A protein surface that mixes greasy side chains with small polar groups poses a double problem: a binder must cover the former without leaving the latter short of hydrogen-bond partners. The site on this target, an XRE family transcriptional regulator from Niallia, presented such a mixture across its helices and loops.

Target sequence: MDSISNVIGKNLENLRKSRGYSLDKAAELTGVSKAMLAQIEKGKSNPTVSTLWKIAMGLQVSFSYFMTENATTVKKVRFKDIEPFKDDSNHYRLFSLFPYHPEKKFEVYTVELDAKTEHFSEKHAGEEYVFVGEGNIAIVIGEDKYHLEKGDALSFTSNRDHMYINTGDELATIFVLIYYPE

Starting minibinder, 68 residues: SDEERRRIEELEREILQLARQQGESLEGVRLLIEYIYETAGADDYEAIIDELEEFKDGLEEQQEMRRQ

Computed backbone of the complex, before any changes:
């Protein structure tokens, strides 16, 4: 692994240039001086956590953005490495594939729903997009019921309570993207 | 001191929990913690605590912004 200062500097320079910002513009957005940003980009300064926070907030990226080489455009996620959230029944499992990021405004999950399982979801913000990878499910929104089989998709505004239902005899796998337009 | 080491361990647990709750890259968060140790000096527990507290405070502020 390269030194962390070099990783931070490379990630900062790449982010700034990908957005077309000059050092002057980046200084304006972050409140960090042009000279300091230049030194950070060259790997010649070890910024404090406070300075990194100012940069992250001003450029609207996560705290950890600058620390990893995954600042590139390619991210691979191994499903088997994900620890799922499990509901009380342990028949609904939620795997976070791509967590929410303020710049991207969406999050992506894989959901496993055991045979004969219902999962209730209270209304929440966002636009929800559901894709069936395996099995057959129904989604209940208000009084309406929508049946989906492998390969089908449904989108809806999540401002109403909704329920996922697997009435079948085999595991269902669905993918859920939630987009937050705000 | 033993008190300082316990505080550091507590801060690390709190930071990782906050990061997990927000869906931050745990790899990235651990690297930032290592960065703090490198830049503050591994034997300067007081400086390490100060930087870890700043990190925790930033994560808490970020969490509040997301919930708005």
């Amino acid at each position: 692994m390269d030194s962390i200062s070099n990783v931070i500097g490379k990630n900062l320079e790449n982010l700034r240039k990908s957005r077309g910002y000059s050092l002057d513009k980046a200084a304006e957005l972050t409140g960090v001086s042009k000279a300091m940003l230049a030194q950070i980009e060259k790997g010649k300064s070890n910024p404090t956590v406070s300075t990194l926070w100012k940069i992250a907030m001003g450029l609207q990226v996560s705290f950890s953005y600058f620390m990893t080489e995954n600042a590139t455009t390619v991210k691979k996620v191994r499903f088997k490495d994900i620890e799922p959230f499990k509901d009380d029944s342990n028949h609904y499992r939620l795997f976070s594939l791509f967590p929410y990021h303020p710049e991207k405004k969406f999050e992506v999950y894989t959901v496993e729903l055991d045979a004969k399982t219902e999962h209730f979801s209270e209304k929440h913000a966002g636009e929800e997009y559901v894709f069936v990878g395996e099995g057959n499910i129904a989604i209940v929104i208000g009084e309406d019921k929508y049946h989906l089989e492998k390969g089908d998709a449904l989108s809806f505004t999540s401002n109403r309570d909704h329920m996922y239902i697997n009435t079948g005899d085999e595991l269902a796998t669905i993918f859920v993207l939630i987009y937050y337009p705000e | 001191s033993d008190e300082e080491r316990r505080r550091i361990e507590e801060l690390e647990r709190e930071i990782l929990q906050l990061a997990r709750q927000q869906g931050e890259s745990l790899e990235g968060v651990r690297l930032l913690i290592e960065y703090i140790y490198e830049t503050a000096g591994a034997d300067d527990y007081e400086a390490i605590i100060d930087e870890l507290e700043e990190f925790k405070d930033g994560l808490e502020e970020q969490q509040e912004m997301r919930r708005q």

All structures and binding outcomes here were predicted, not measured. Each round mutated the best design so far, called the reference, and compared the variant with it.

## Round 1: R67Q

With R67Q, the predicted interaction was essentially undisturbed. Neither arginine nor glutamine at this position in binder helix 3 made steady contact with the target, so the lost charge apparently had little to do there. The starting design remained the reference.

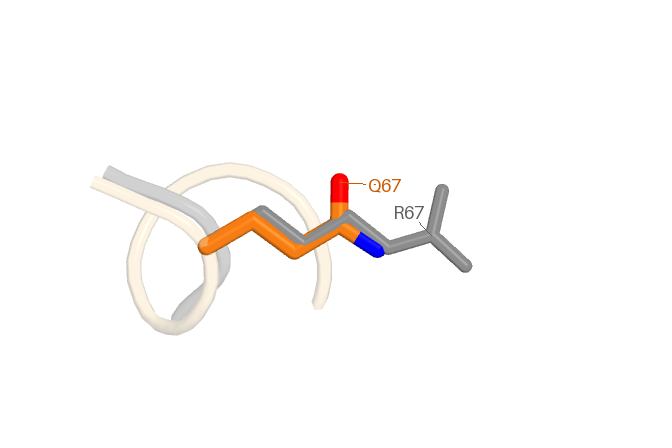
Binder mutation R67Q, with the old side chain gray and the new one orange; target residues, blue in close-ups, were too distant to draw. Here and below, any dashes link polar atoms that lie close in one sampled model; the description keeps to bonds found in a majority of the models.

## Round 2: S25N

Carrying S25N, the binder was predicted to bind much like the reference. The loop serine grazed target S64, and the longer asparagine only brushed target S64 and T68. The mutation was not kept.

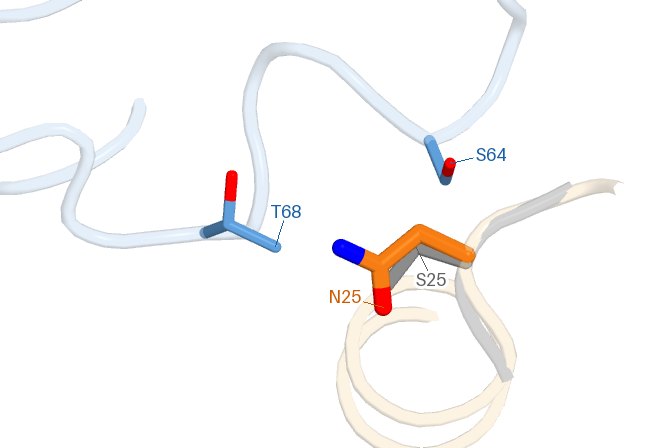
Binder mutation S25N beside target S64 and T68.

## Round 3: G28A and G58F

Assessed for binding, the G28A/G58F variant was predicted to hold the target more strongly than the reference. In binder helix 2, G28 had only skimmed the surface, whereas alanine packed against target S64. In helix 3, G58 had hardly reached target W53 and F63, whereas phenylalanine lay against target V49, S50 and W53. Binder E24 switched its hydrogen bond from target S64 to S62, binder V29 met target F63, and binder Y35 left target M67.

Replacing glycine can both steady a helix and bury more surface, though the credit could not be divided between these mutations. Both entered the reference.

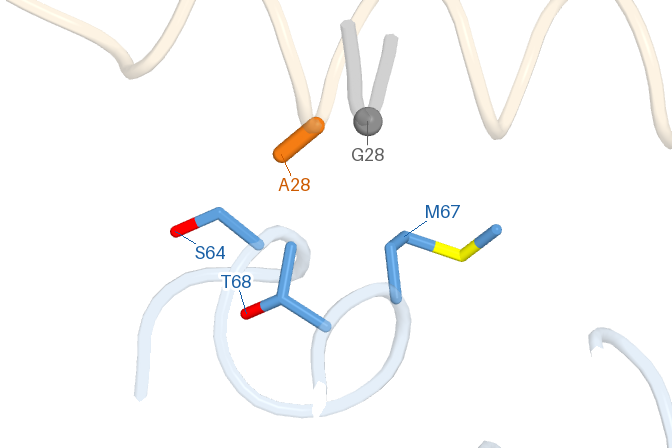
Binder mutation G28A beside target S64, M67 and T68.

## Round 4: E24A and F58Y

The E24A/F58Y variant showed far poorer predicted binding. Alanine removed the loop carboxylate that had bonded to target S62, while tyrosine added a hydroxyl to the ring resting on target V49, S50 and W53. Either could have been costly, but the variant could not be placed reliably, so the cause stayed unknown. Both were discarded.

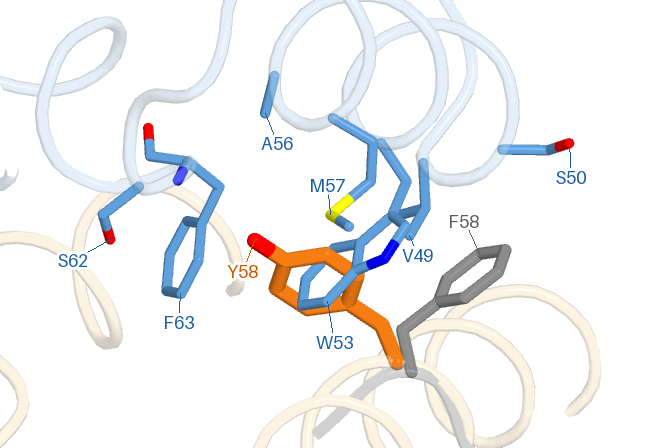
Binder mutation F58Y, laid onto the reference pose, near target V49, S50, W53 and F63.

## Round 5: E51L and E61Q

The takeaway for E51L with E61Q, both in helix 3, was that predicted binding deteriorated. Leucine still packed against target V49 but could not reproduce the glutamate's hydrogen bond to that residue's backbone. Binder position 61 went from no steady contact to a light touch on target M57. Binder Y35 and T39 also lost their packing against target N46, although binder E24 gained a bond to target S64. The losses plausibly outweighed the gains, and the reference stood.

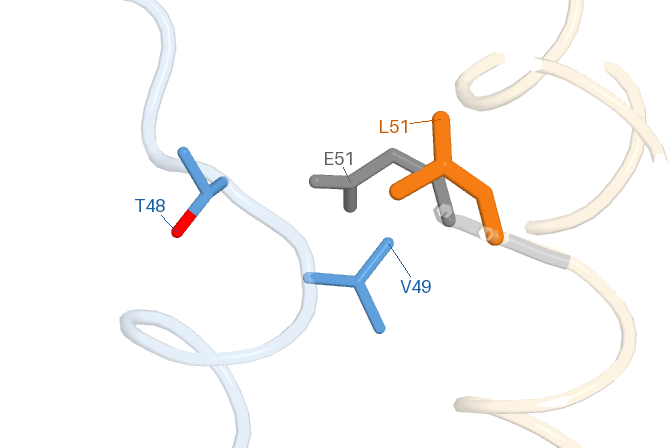
Binder mutation E51L beside target T48 and V49.

## Round 6: G23P and A28F

In the G23P/A28F mutant, predicted binding was greatly diminished, and no trustworthy pose emerged. Binder A28 had sat against target S64, perhaps with no room for a ring. Binder G23 had made no steady contact, but proline could have distorted its loop. Neither mutation was kept.

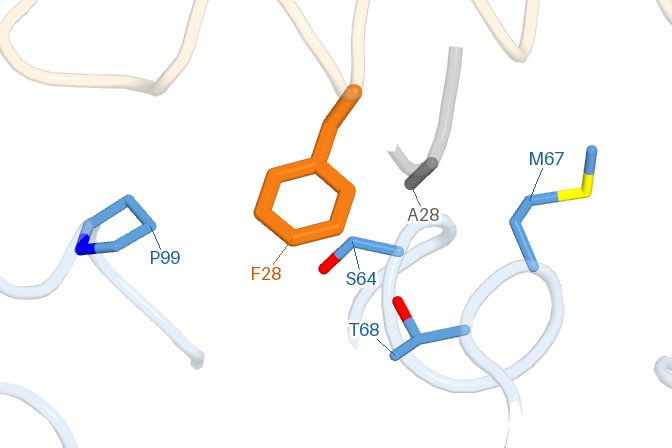
Binder mutation A28F with target S64, M67, T68 and P99.

## Round 7: L31N and E54K

Due to L31N and E54K together, the predicted interaction was reinforced. In binder helix 2, leucine had simply packed against target M67; asparagine kept that contact and added a hydrogen bond to its backbone. In helix 3, glutamate had rested on target S50, while lysine only grazed target V49 and S50.

An amide satisfying a backbone group was an attractive explanation, but the charge reversal might also have contributed. Both mutations joined the reference.

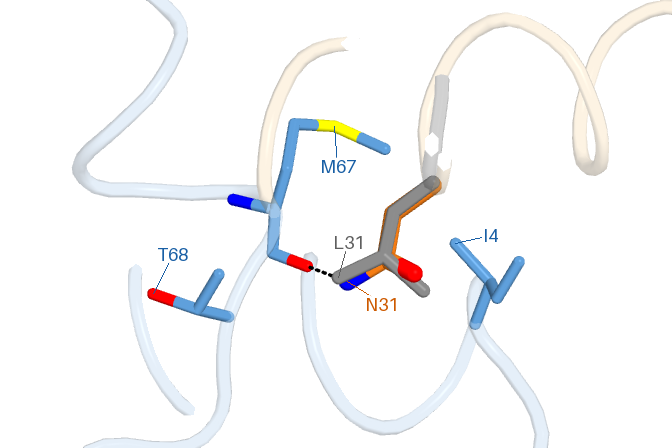
Binder mutation L31N beside target I4, M67 and T68.

## Round 8: R67Q

Carrying R67Q on this newer background, the binder was expected to bind about as well as the reference. Position 67 again had no steady contact with either side chain. Binder L59 picked up packing against target W53 without evident benefit, and arginine stayed.

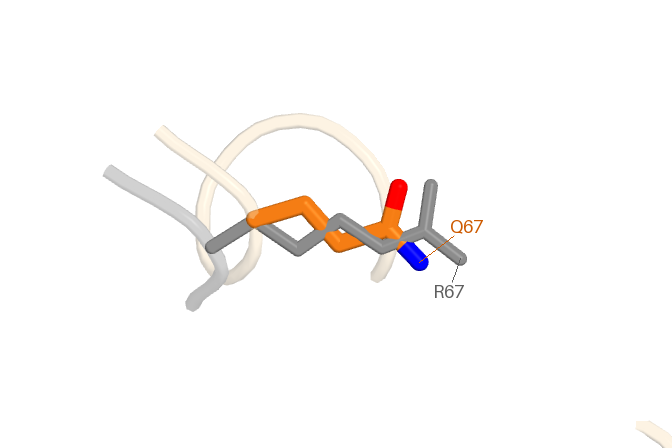
Binder mutation R67Q, with no target residue near enough to draw.

## Round 9: S25L and Y35W

When the S25L/Y35W variant was assessed, its computed binding was far weaker than the reference's. Y35, in binder helix 2, had nestled among target I4, I8, N46 and P47 and hydrogen-bonded to the P47 backbone. Tryptophan is bulkier and lacks that hydroxyl, making it a likelier culprit than the change at binder S25, which had only brushed target S64. Without a dependable pose, this remained an inference. Both were dropped.

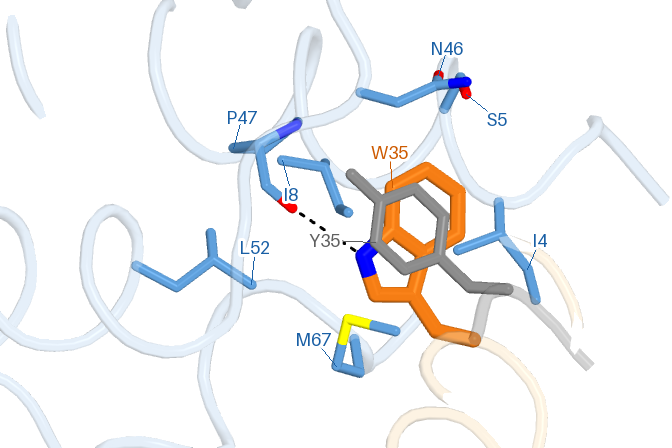
Binder mutation Y35W among target I4, I8, N46 and P47.

## Round 10: G23T and F58V

The G23T/F58V variant showed much poorer modelled binding. Binder position 23 lost its faint touch on target P99. Valine at 58 packed against target W53 and F63 but gave up V49 and S50, suggesting that it lacked the ring's reach.

Elsewhere, binder E24, N31 and E51 lost interactions with target F63, M67 and V49, respectively. New contacts from binder Q62 and M65 apparently did not compensate, and the reference was retained.

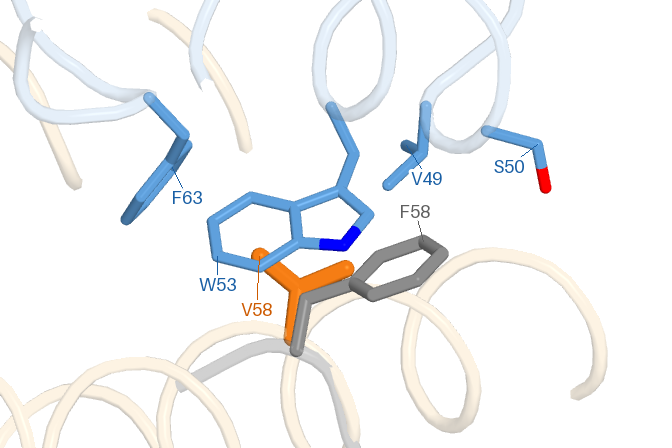
Binder mutation F58V with target V49, S50, W53 and F63.

## Round 11: E27S and L32I

For E27S with L32I, both in helix 2, the takeaway was a steep decline in predicted binding. The short serine lost the glutamate's packing against target T68. Isoleucine kept leucine's contacts with target F63 and M67 and added S64, but the pose shifted, parting binder E34 from target I4 and breaking binder E51's bond to target V49. Branching nearer the backbone may have changed how the helix sat, though neither mutation was tested alone. Neither was kept.

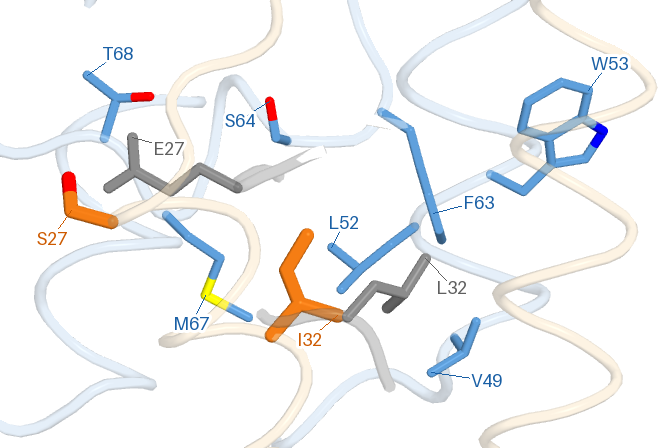
Binder mutations L32I and E27S near target F63, S64, M67 and T68.

## Round 12: F55L and F58L

Mutant F55L/F58L had sharply diminished predicted binding. In binder helix 3, position 55 traded target W53 and F63 for V49, while position 58 kept only target W53. Binder E51 also came away from target V49. Shrinking both rings at once may have left this hydrophobic patch poorly covered. The reference stood.

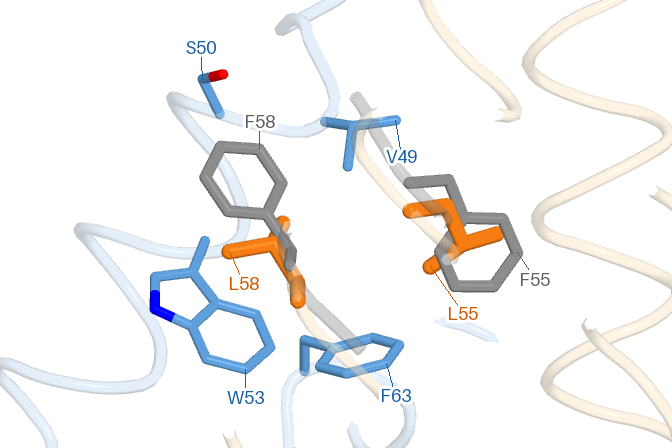
Binder mutations F58L and F55L with target V49, S50, W53 and F63.

## Round 13: F55L and R66E

Due to F55L and R66E, the predicted interaction was undermined. Leucine retained target F63 but lost W53. Late in binder helix 3, arginine had skimmed target S62, Y100 and P102, whereas glutamate made no steady contact. The pose shifted, with gains and losses elsewhere, and the contacts did not single out a cause. Both mutations were set aside.

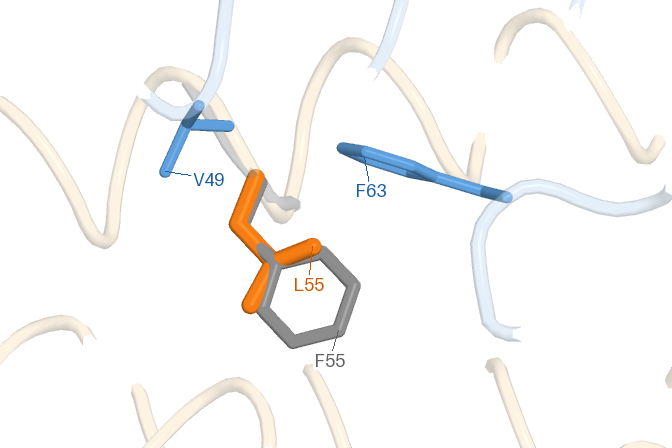
Binder mutation F55L near target V49 and F63, with the old binder laid onto the new pose.

## Round 14: F55A

Carrying F55A, the design was predicted to be a stronger binder than the reference. Alanine kept contact with target F63 and relinquished W53. Binder A28 gained packing against target T68, binder Y35 regained target M67, and binder Q62 hydrogen-bonded to the target F63 backbone. Binder E24 and E27 lost packing, and binder E51 lost its bond to target V49.

A very small side chain may have let the helices settle more comfortably. However, the round 13 variant had shown many of the same changes, so contacts alone did not explain the difference; leucine's remaining bulk or R66E could have been responsible. F55A entered the reference.

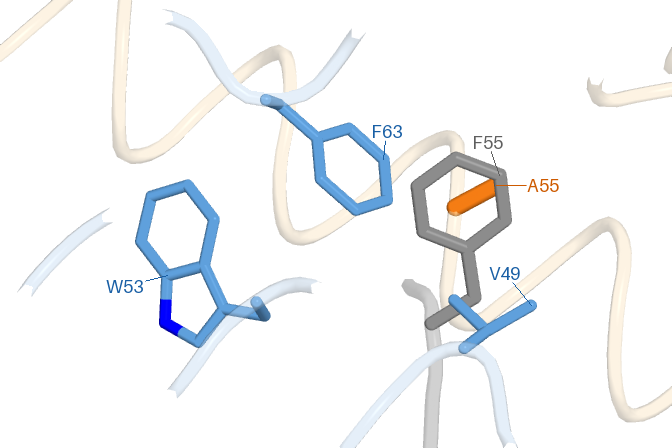
Binder mutation F55A beside target V49, W53 and F63.

## Round 15: E61Q and R66Y

On assessment, the E61Q/R66Y variant was predicted to bind about as strongly as the reference. Glutamine packed against target W53, as glutamate by then did. Tyrosine exchanged arginine's slight touch on target S62 for packing against target Y100, while binder E24 lost its bond to S62. These effects may have cancelled, and neither mutation was adopted.

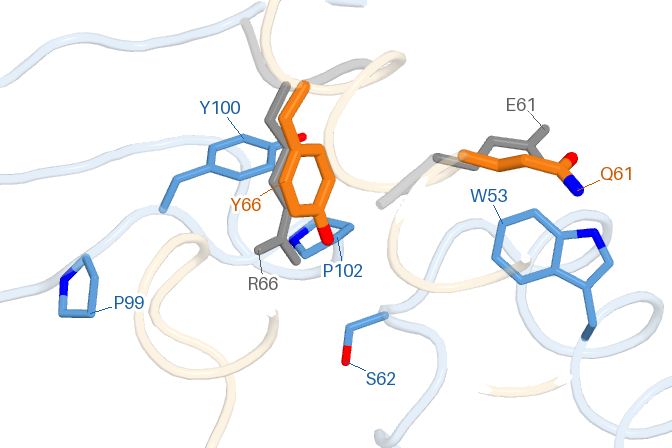
Binder mutations R66Y and E61Q near target W53, S62 and Y100.

## Round 16: L32A and R66E

The L32A/R66E variant showed far poorer computed binding, with no reliable placement on the target. Binder L32 had covered target F63 and M67, so alanine probably left a gap. Binder R66 had only grazed target S62, but R66E had also appeared in the weaker round 13 variant and could not be assumed harmless. Both were rejected.

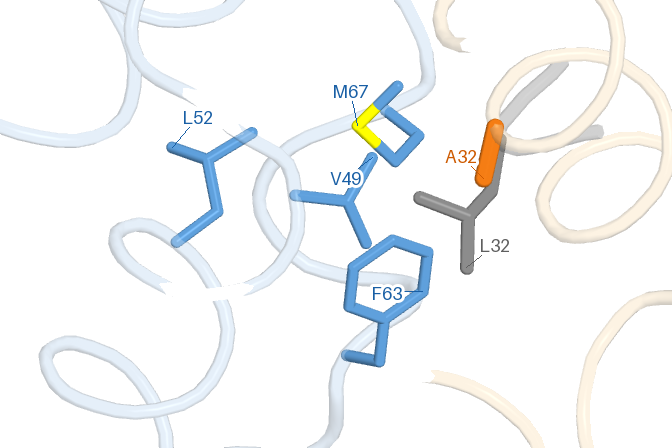
Binder mutation L32A with target V49, L52, F63 and M67.

## The resulting design

The best design was the round 14 variant, carrying G28A, L31N, E54K, F55A and G58F. It was predicted to bind far better than the start, with a confidently modelled interface.

Final sequence: SDEERRRIEELEREILQLARQQGESLEAVRNLIEYIYETAGADDYEAIIDELEKAKDFLEEQQEMRRQ

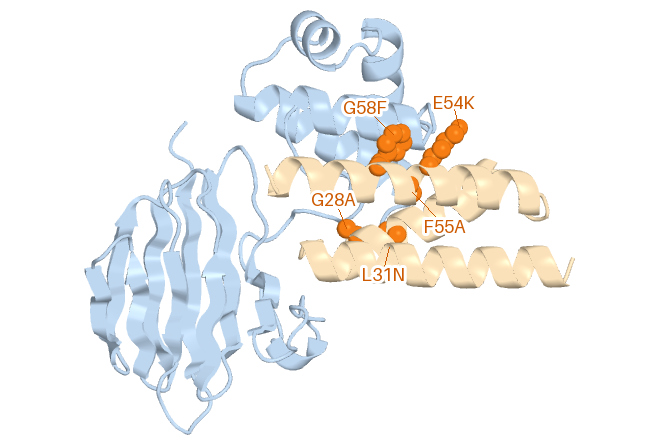
The whole final complex, with the target pale blue, the binder pale orange and side chains that differ from the start as orange spheres.

The predictions favored hydrophobic cover for target V49, W53, F63 and M67, supplied by binder L32, I36, F58 and L59. Placement of bulk appeared to matter: the best arrangement paired phenylalanine at binder position 58 with small alanines at 28 and 55. Binder Y35 combined a ring against target I4 and I8 with a hydrogen bond to the target P47 backbone.

Around that core, the favored design used polar side chains. The amides of binder N31 and Q62 bonded to the backbone of target M67 and F63, respectively, while binder E24 bonded to target S62 and S64, and binder E27 to target T68.

The predictions argued against replacing binder F58 with tyrosine, valine or leucine, changing L32 to isoleucine or alanine, enlarging A28 or Y35, shortening E24 or E27, and introducing R66E, although each warning came from paired mutations. Swaps at the binder's fringe, such as S25N and R67Q, offered no predicted gain.